# Designing a minibinder against glia maturation factor

How can a small helical protein grip a surface where nonpolar side chains lie among exposed backbone groups and charges? Covering the former releases ordered water, while burying the latter is costly unless they find new partners. This site on glia maturation factor poses that problem for a 68-residue minibinder. All structures and binding changes here are computed predictions, unconfirmed by measurement.

Target sequence: MSESLVVCDVDDDLVEKLKKFRFRKETNNAAIIMKIDKDKRLVVLDEEHESISPDELKEELPERQPRFIVYSYKYQHEDGRVSFPLCFIFSSPVGCKPEQQMMYAGSKNKLVQTAELTKVFEIRNTEDLTEEWLREKLGFFH

Starting binder: QSPEELWHEQVNMEEFLPFVNETYALYKAGKINKEDIRKRFQAYRKKHGLKEAVIQYLLDAYLKLIDQ

Folding the sequences together gives this model.
Amino acid sequence: MSESLVVCDVDDDLVEKLKKFRFRKETNNAAIIMKIDKDKRLVVLDEEHESISPDELKEELPERQPRFIVYSYKYQHEDGRVSFPLCFIFSSPVGCKPEQQMMYAGSKNKLVQTAELTKVFEIRNTEDLTEEWLREKLGFFH
Amino acid sequence: QSPEELWHEQVNMEEFLPFVNETYALYKAGKINKEDIRKRFQAYRKKHGLKEAVIQYLLDAYLKLIDQ
């Protein structure tokens, strides 16, 4: 049993998948969606998408359940450069039960550390996940 | 408006989570018991201006997690 009430461990297979994802060479929009298995107290894989736009990703998220997402976004800069920033998105929509939100919010930092990501964003409604929002959060105003 | 609906309006989870983690660490270390947890939740309610029904709903959820 974990020492923390609300901090879940990360499933070993998911750890390896996150490692491979971080070093992926593909040049497309891709996502790993993760959930908490309450009975096992583990963060586990929910879905993988090898090609998914921000608008499509929004439609894959439950409206009333939390999810964690690691997303590789093909970012086209105004100067013509293309980059593939990796970001972590915590979807914590209004309407989730408090025990779910406690477990997800409590597990977020451990999962972010496991994924070794630094760009961490949160949304309170799945409809907030838009390409415009994502480009703004990735901080490339210039 | 029921506490199941209202708590989303009154509680910021990022602000609440450090309290949850600290309270559990104390409980696990044997420094506080469940009655102390109830008192800590009441102090949190007063500090943050939460309605009694909301904090009781959160406390019930918290105690369910402890009992698993």
């Amino acid at each position: 049993m974990s020492e923390s009430l609300v901090v879940c461990d990360v499933d070993d297979d998911l750890v390896e998948k996150l490692k491979k994802f971080r070093f992926r060479k593909e040049t497309n929009n891709a996502a790993i969606i993760m959930k908490i298995d309450k009975d096992k107290r583990l963060v586990v894989l929910d879905e993988e998408h090898e090609s998914i736009s921000p608008d499509e990703l929004k439609e894959e998220l439950p409206e009333r359940q939390p999810r964690f997402i690691v997303y590789s976004y093909k970012y086209q800069h105004e100067d013509g450069r293309v980059s593939f920033p990796l970001c972590f998105i915590f979807s914590s929509p209004v309407g989730c039960k408090p025990e779910q939100q406690m477990m997800y919010a409590g597990s977020k930092n451990k999962l972010v550390q496991t994924a070794e990501l630094t760009k961490v964003f949160e949304i309170r409604n799945t409809e907030d996940l838009t390409e415009e929002w994502l480009r703004e959060k990735l901080g490339f105003f210039h | 408006q029921s506490p199941e609906e209202l708590w989303h309006e009154q509680v910021n989870m990022e602000e609440f989570l450090p309290f949850v983690n600290e309270t559990y660490a104390l409980y696990k270390a044997g420094k506080i018991n469940k009655e102390d947890i109830r008192k800590r939740f009441q102090a949190y309610r007063k500090k943050h201006g939460l309605k009694e029904a909301v904090i009781q709903y959160l406390l019930d959820a918290y105690l369910k997690l402890i009992d698993q």

The site comprises a target helix bearing Pro98, Glu99 and Met102, the loop before it, and the N-terminal stretch around Leu5. Each candidate mutates the working design, the best binder so far.

## Trp7Tyr + Gln68Tyr

Binder Trp7 rests on target Pro98 and Gln101, while terminal Gln68 grazes target Lys38 and Arg41. Does putting tyrosine at both positions gain or lose predicted affinity?

Neither, so the starting design stays. Tyr7 keeps both contacts and hydrogen-bonds to the target's Cys96 backbone; Tyr68 meets target Arg41 and bonds to the Asp39 backbone. These bonds may only repay the cost of displacing water.

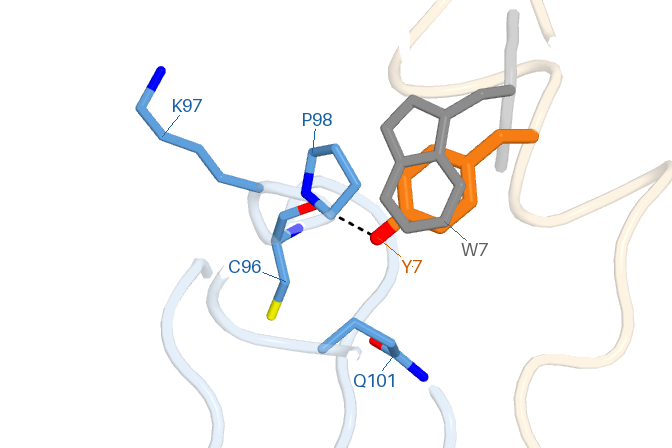
Trp7Tyr, with the old side chain gray, the new one orange, and target Cys96, Pro98 and Gln101 blue. The close-ups each come from a single predicted structure, whose polar contacts are dashed; the text follows the consensus of the predictions, so the two can differ.

## Tyr24Ile

Tyr24, on binder helix 2, lies against target Ser4 and Leu5. Is the isoleucine candidate predicted to bind more strongly?

No, about equally, and it is set aside. Ile24 retains only Leu5, which may be the contact that matters here.

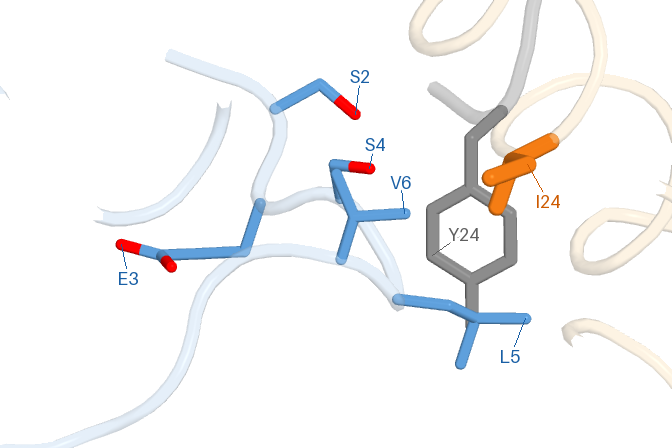
Tyr24Ile beside target Ser4 and Leu5.

## Tyr62Phe

Tyr62, on binder helix 4, also touches target Leu5. Does removing its hydroxyl weaken predicted binding?

No, it strengthens it, and Phe62 joins the working design. The ring still meets Leu5, probably sparing a hydroxyl from nonpolar surroundings. Elsewhere, binder His8 gains a backbone hydrogen bond to target Arg124, and binder Leu17 leaves target Gly106.

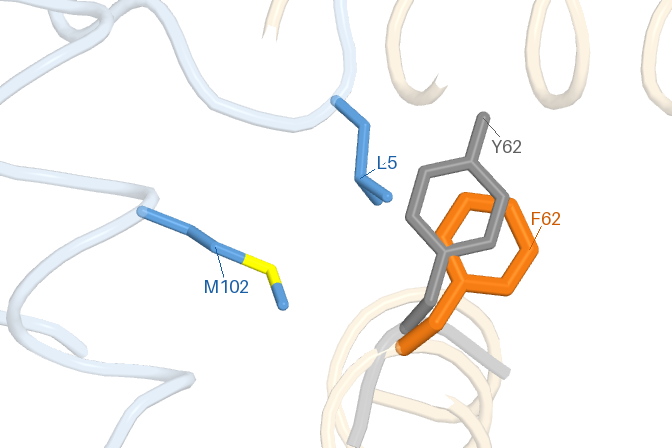
Tyr62Phe beside target Leu5 and Met102.

## Ala25Leu + Leu65Lys

Binder Ala25 brushes target Ser2, while Leu65, on helix 4, nestles among target Leu5, Glu99, Met102 and Met103. With leucine and lysine in their respective places, is binding weaker or stronger?

Far weaker, by prediction, and both are dropped. No reliable bound arrangement emerges. Burying lysine's charge in a mostly oily patch is a likely cause, though Leu25 may contribute.

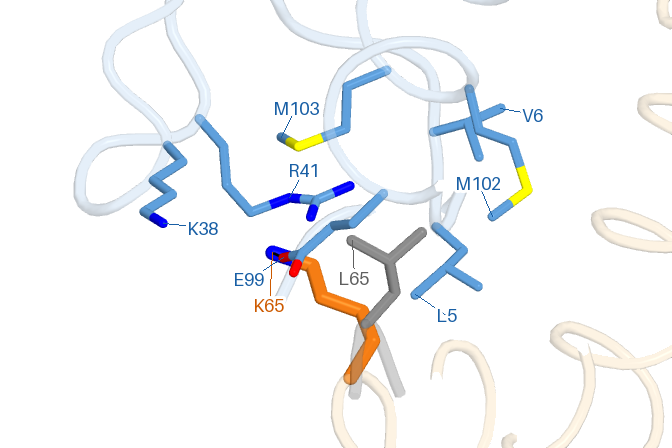
Leu65Lys with target Leu5, Glu99, Met102 and Met103.

## His8Tyr + Lys51Pro

His8, on binder helix 1, touches target Val94 and hydrogen-bonds with Gly95 and Arg124; binder Lys51 sits in a loop without lasting target contact. What happens to affinity with these mutations?

Predicted affinity holds steady, and neither is kept. Tyr8 lies against target Pro93, Val94 and Arg124, bonding to Arg124 and the Ser92 backbone, while Pro51 stays uninvolved. The contacts do not explain the tie, and one mutation could mask the other.

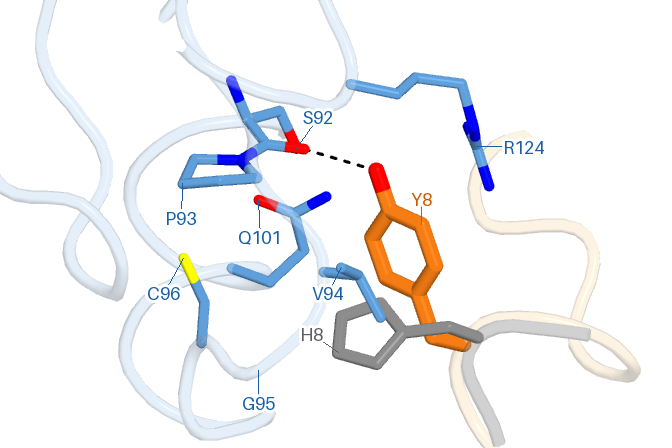
His8Tyr beside target Ser92, Pro93, Val94 and Arg124.

## Tyr24Phe

Binder Tyr24 covers target Ser4 and Leu5. Does phenylalanine lose or gain affinity?

The prediction shows neither, so tyrosine stays. Phe24 keeps both contacts, suggesting that the hydroxyl adds little in this design.

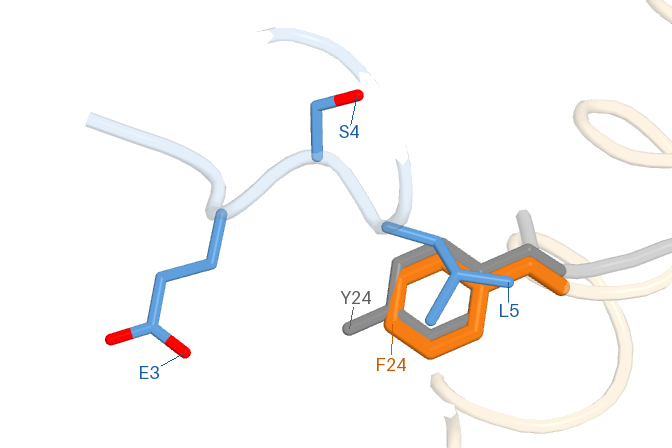
Tyr24Phe beside target Glu3, Ser4 and Leu5.

## Phe62Leu + Gln68Glu

Binder Phe62 contacts target Leu5, and Gln68 now leans on target Lys38. Do leucine and glutamate make a stronger binder?

No, the prediction is equivalent, and the working design stands. Glu68 forms a salt bridge with Lys38, but Leu62 only skims target Leu5 and Met102, and binder Phe16 and Ile66 lose their target contacts. Better charge pairing may offset looser packing.

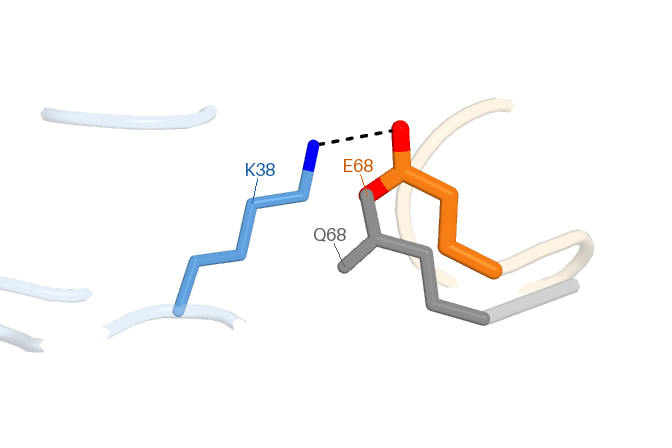
Gln68Glu beside target Lys38.

## Met13Phe

Met13, on binder helix 2, fits against target Gln101, Met102 and Ala105. Does phenylalanine weaken binding?

Yes, it is predicted to, so methionine stays. Phe13 keeps Gln101 and Ala105 but misses Met102. A rigid ring probably follows this surface less well than a flexible chain.

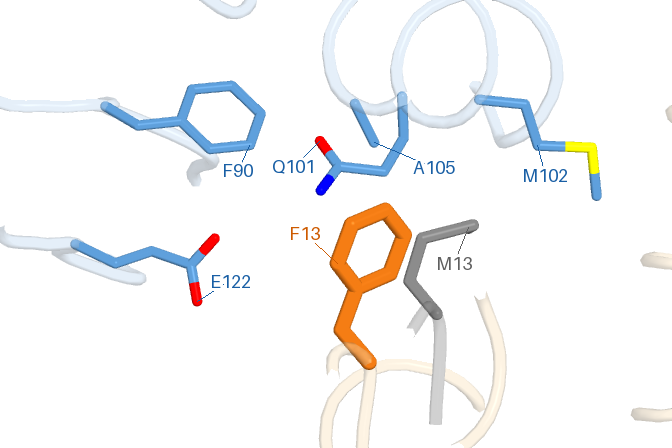
Met13Phe beside target Gln101, Met102 and Ala105.

## Lys64Asn

Lys64, on binder helix 4, forms a salt bridge with target Glu99. Weaker or stronger: predicted binding with asparagine?

Neither, and lysine is retained. Asn64 hydrogen-bonds to Glu99, so a neutral polar partner seems sufficient.

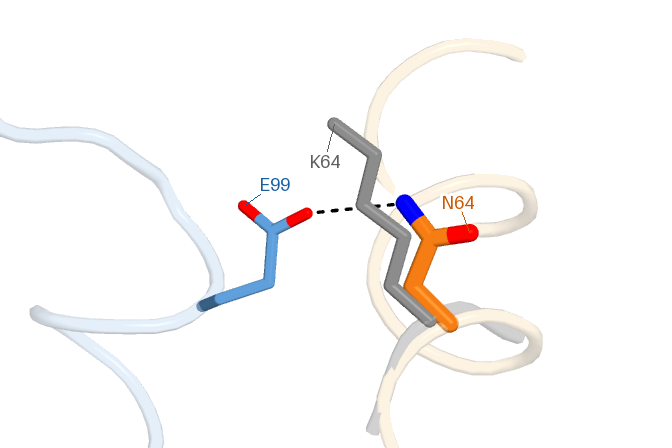
Lys64Asn beside target Glu99.

## Trp7Gln + Leu58Ile

Binder Trp7 covers target Pro98 and Gln101, while Leu58, on helix 4, just reaches target Pro98 and Met102. What do glutamine and isoleucine do to affinity?

Predicted affinity falls sharply, and the pair is rejected. The binder sits differently, with Ile58 against target Leu5 and Gln7 lacking a stable target contact. Losing the aromatic cover on Pro98 plausibly matters, since tyrosine is tolerated there, but the two effects cannot be separated.

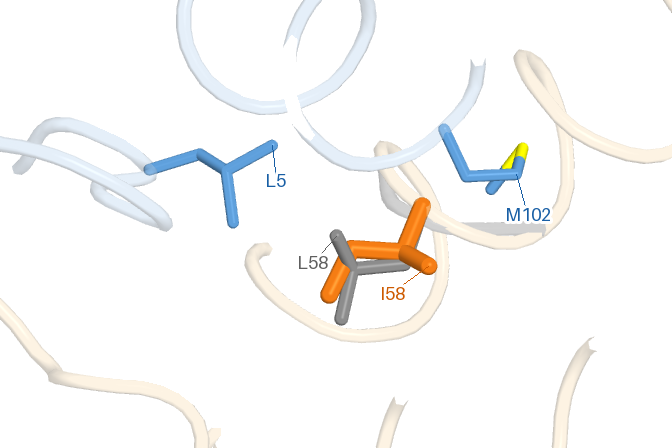
Leu58Ile with target Leu5 and Met102, the old binder overlaid on the candidate's position.

## Lys28His + Phe62Gln

Binder Lys28 lightly touches target Glu3, and Phe62 sits against target Leu5. Does this candidate gain or lose affinity?

It loses heavily in the prediction and is discarded. Its placement on the target is too uncertain to read contacts. Polar glutamine may suit Leu5 poorly, although His28 could share the blame.

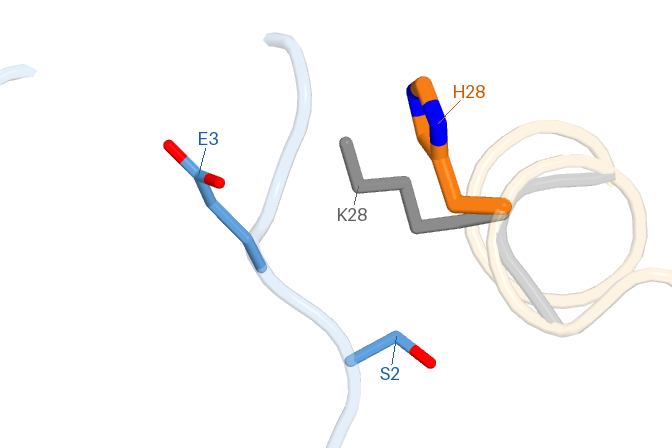
Lys28His with target Ser2 and Glu3, the candidate overlaid on the earlier design's position.

## Leu17Lys

Leu17, on binder helix 2, presses against target Met102 and Ala105. Is the lysine candidate expected to bind more strongly?

No, far more weakly, so leucine remains. Lys17 only grazes Ala105, and binder Lys64 loses its salt bridge. A charge is presumably a poor match for this nonpolar face.

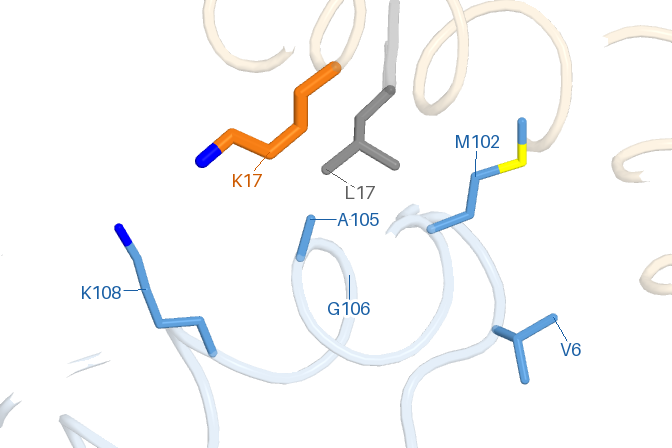
Leu17Lys beside target Met102, Ala105 and Lys108.

## Ile66Tyr

Ile66, near the end of binder helix 4, rests on target Leu5. Does tyrosine weaken predicted binding?

Yes, and it is not kept. Tyr66 hardly reaches Leu5, although binder Leu65 gains a backbone hydrogen bond to target Arg41. The bulky ring may fit this edge poorly.

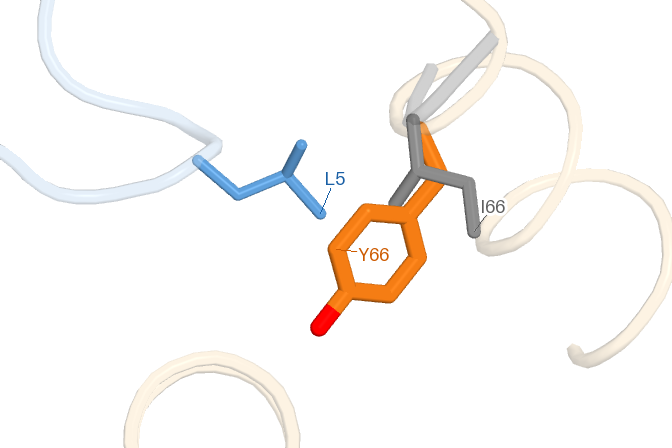
Ile66Tyr beside target Leu5.

## Met13Gly

Binder Met13 spans target Gln101, Met102 and Ala105. Is binding weaker or stronger with glycine?

Much weaker, as modelled, so Met13 stays. Gly13 makes no persistent target contact, and binder Phe62 and Lys64 lose theirs too. Removing the side chain probably leaves a gap and may loosen the helix.

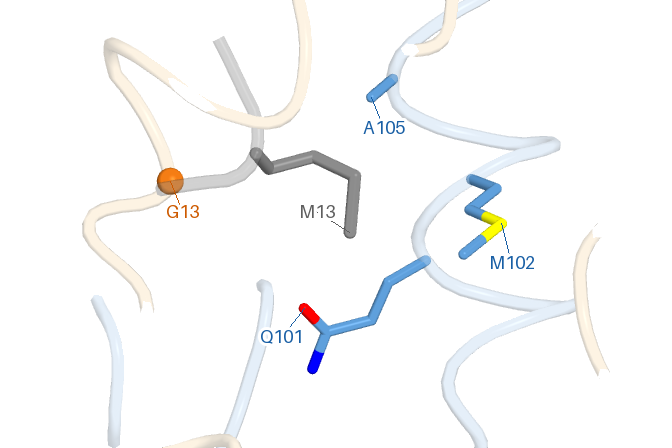
Met13Gly beside target Gln101, Met102 and Ala105.

## His8Tyr + Ile66Leu

Binder His8 engages target Val94, Gly95 and Arg124, while Ile66 touches target Leu5. What happens to affinity with tyrosine and leucine?

Predicted affinity rises greatly, and both enter the working design. Tyr8 rests on target Pro93, Val94 and Arg124, bonds to the Ser92 backbone, and uses its own backbone to bond with Arg124. Leu66 only brushes Leu5, but binder Tyr24 and Lys28 gain hydrogen bonds to the backbone of target Ser2 and Glu3. Since His8Tyr brings no gain alongside Lys51Pro, neither mutation earns sole credit; together they may seat the binder better.

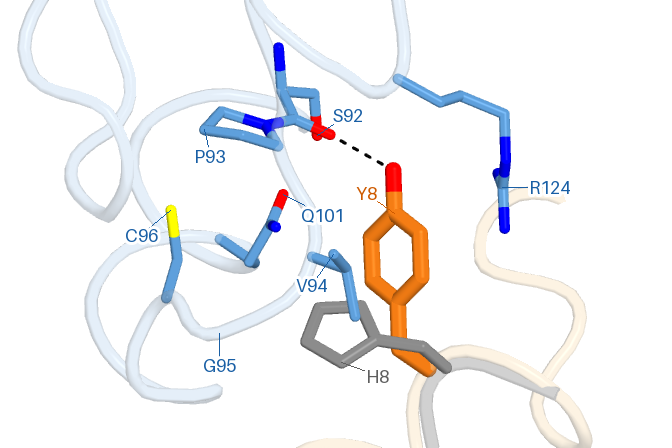
His8Tyr with target Ser92, Pro93, Val94 and Arg124.

## Tyr8Leu

Binder Tyr8 links target Ser92, Pro93, Val94 and Arg124. Does leucine lose or gain predicted affinity?

It loses a great deal, so tyrosine stays. Leu8 keeps only Val94, and binder Glu4 parts from target Gly95. This loop seems to need reach and hydrogen bonding that leucine cannot supply.

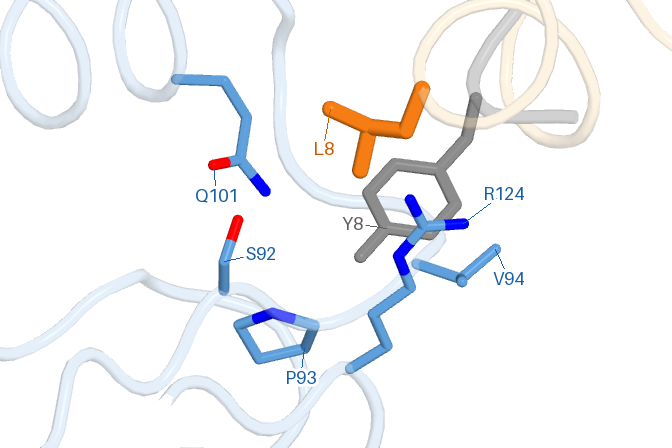
Tyr8Leu beside target Ser92, Pro93, Val94 and Arg124.

## What this target wants

The best design carries His8Tyr + Tyr62Phe + Ile66Leu. It is predicted to bind far better than the start, with a confidently modelled interface.

Final binder: QSPEELWYEQVNMEEFLPFVNETYALYKAGKINKEDIRKRFQAYRKKHGLKEAVIQYLLDAFLKLLDQ

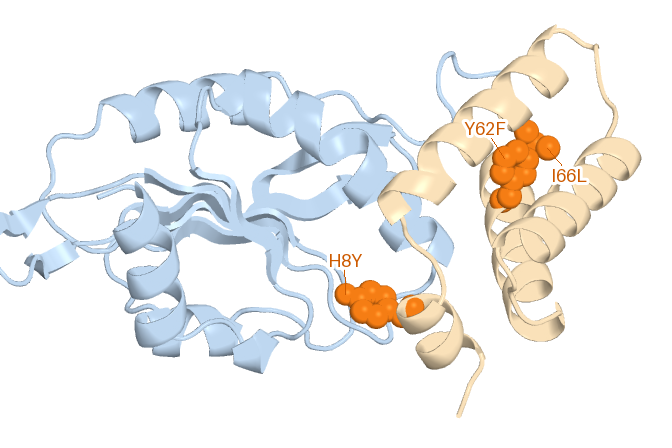
The final complex, with the target pale blue, the binder pale orange and mutated side chains as orange spheres.

The predictions favor a nonpolar core on the binder: flexible Met13 and aliphatic Leu17 against target Met102 and Ala105, with Phe62 and Leu65 against target Leu5. They also favor an aromatic residue at binder position 7 over target Pro98, and tyrosine at 8 along the target loop, paired with leucine at 66. Binder positions 24, 64 and 68 appear more tolerant.

They disfavor glycine or phenylalanine at 13, lysine at 17, leucine at 8 and tyrosine at 66. Glutamine at 7 or 62 and lysine at 65 also look risky, though that evidence comes only from paired mutations.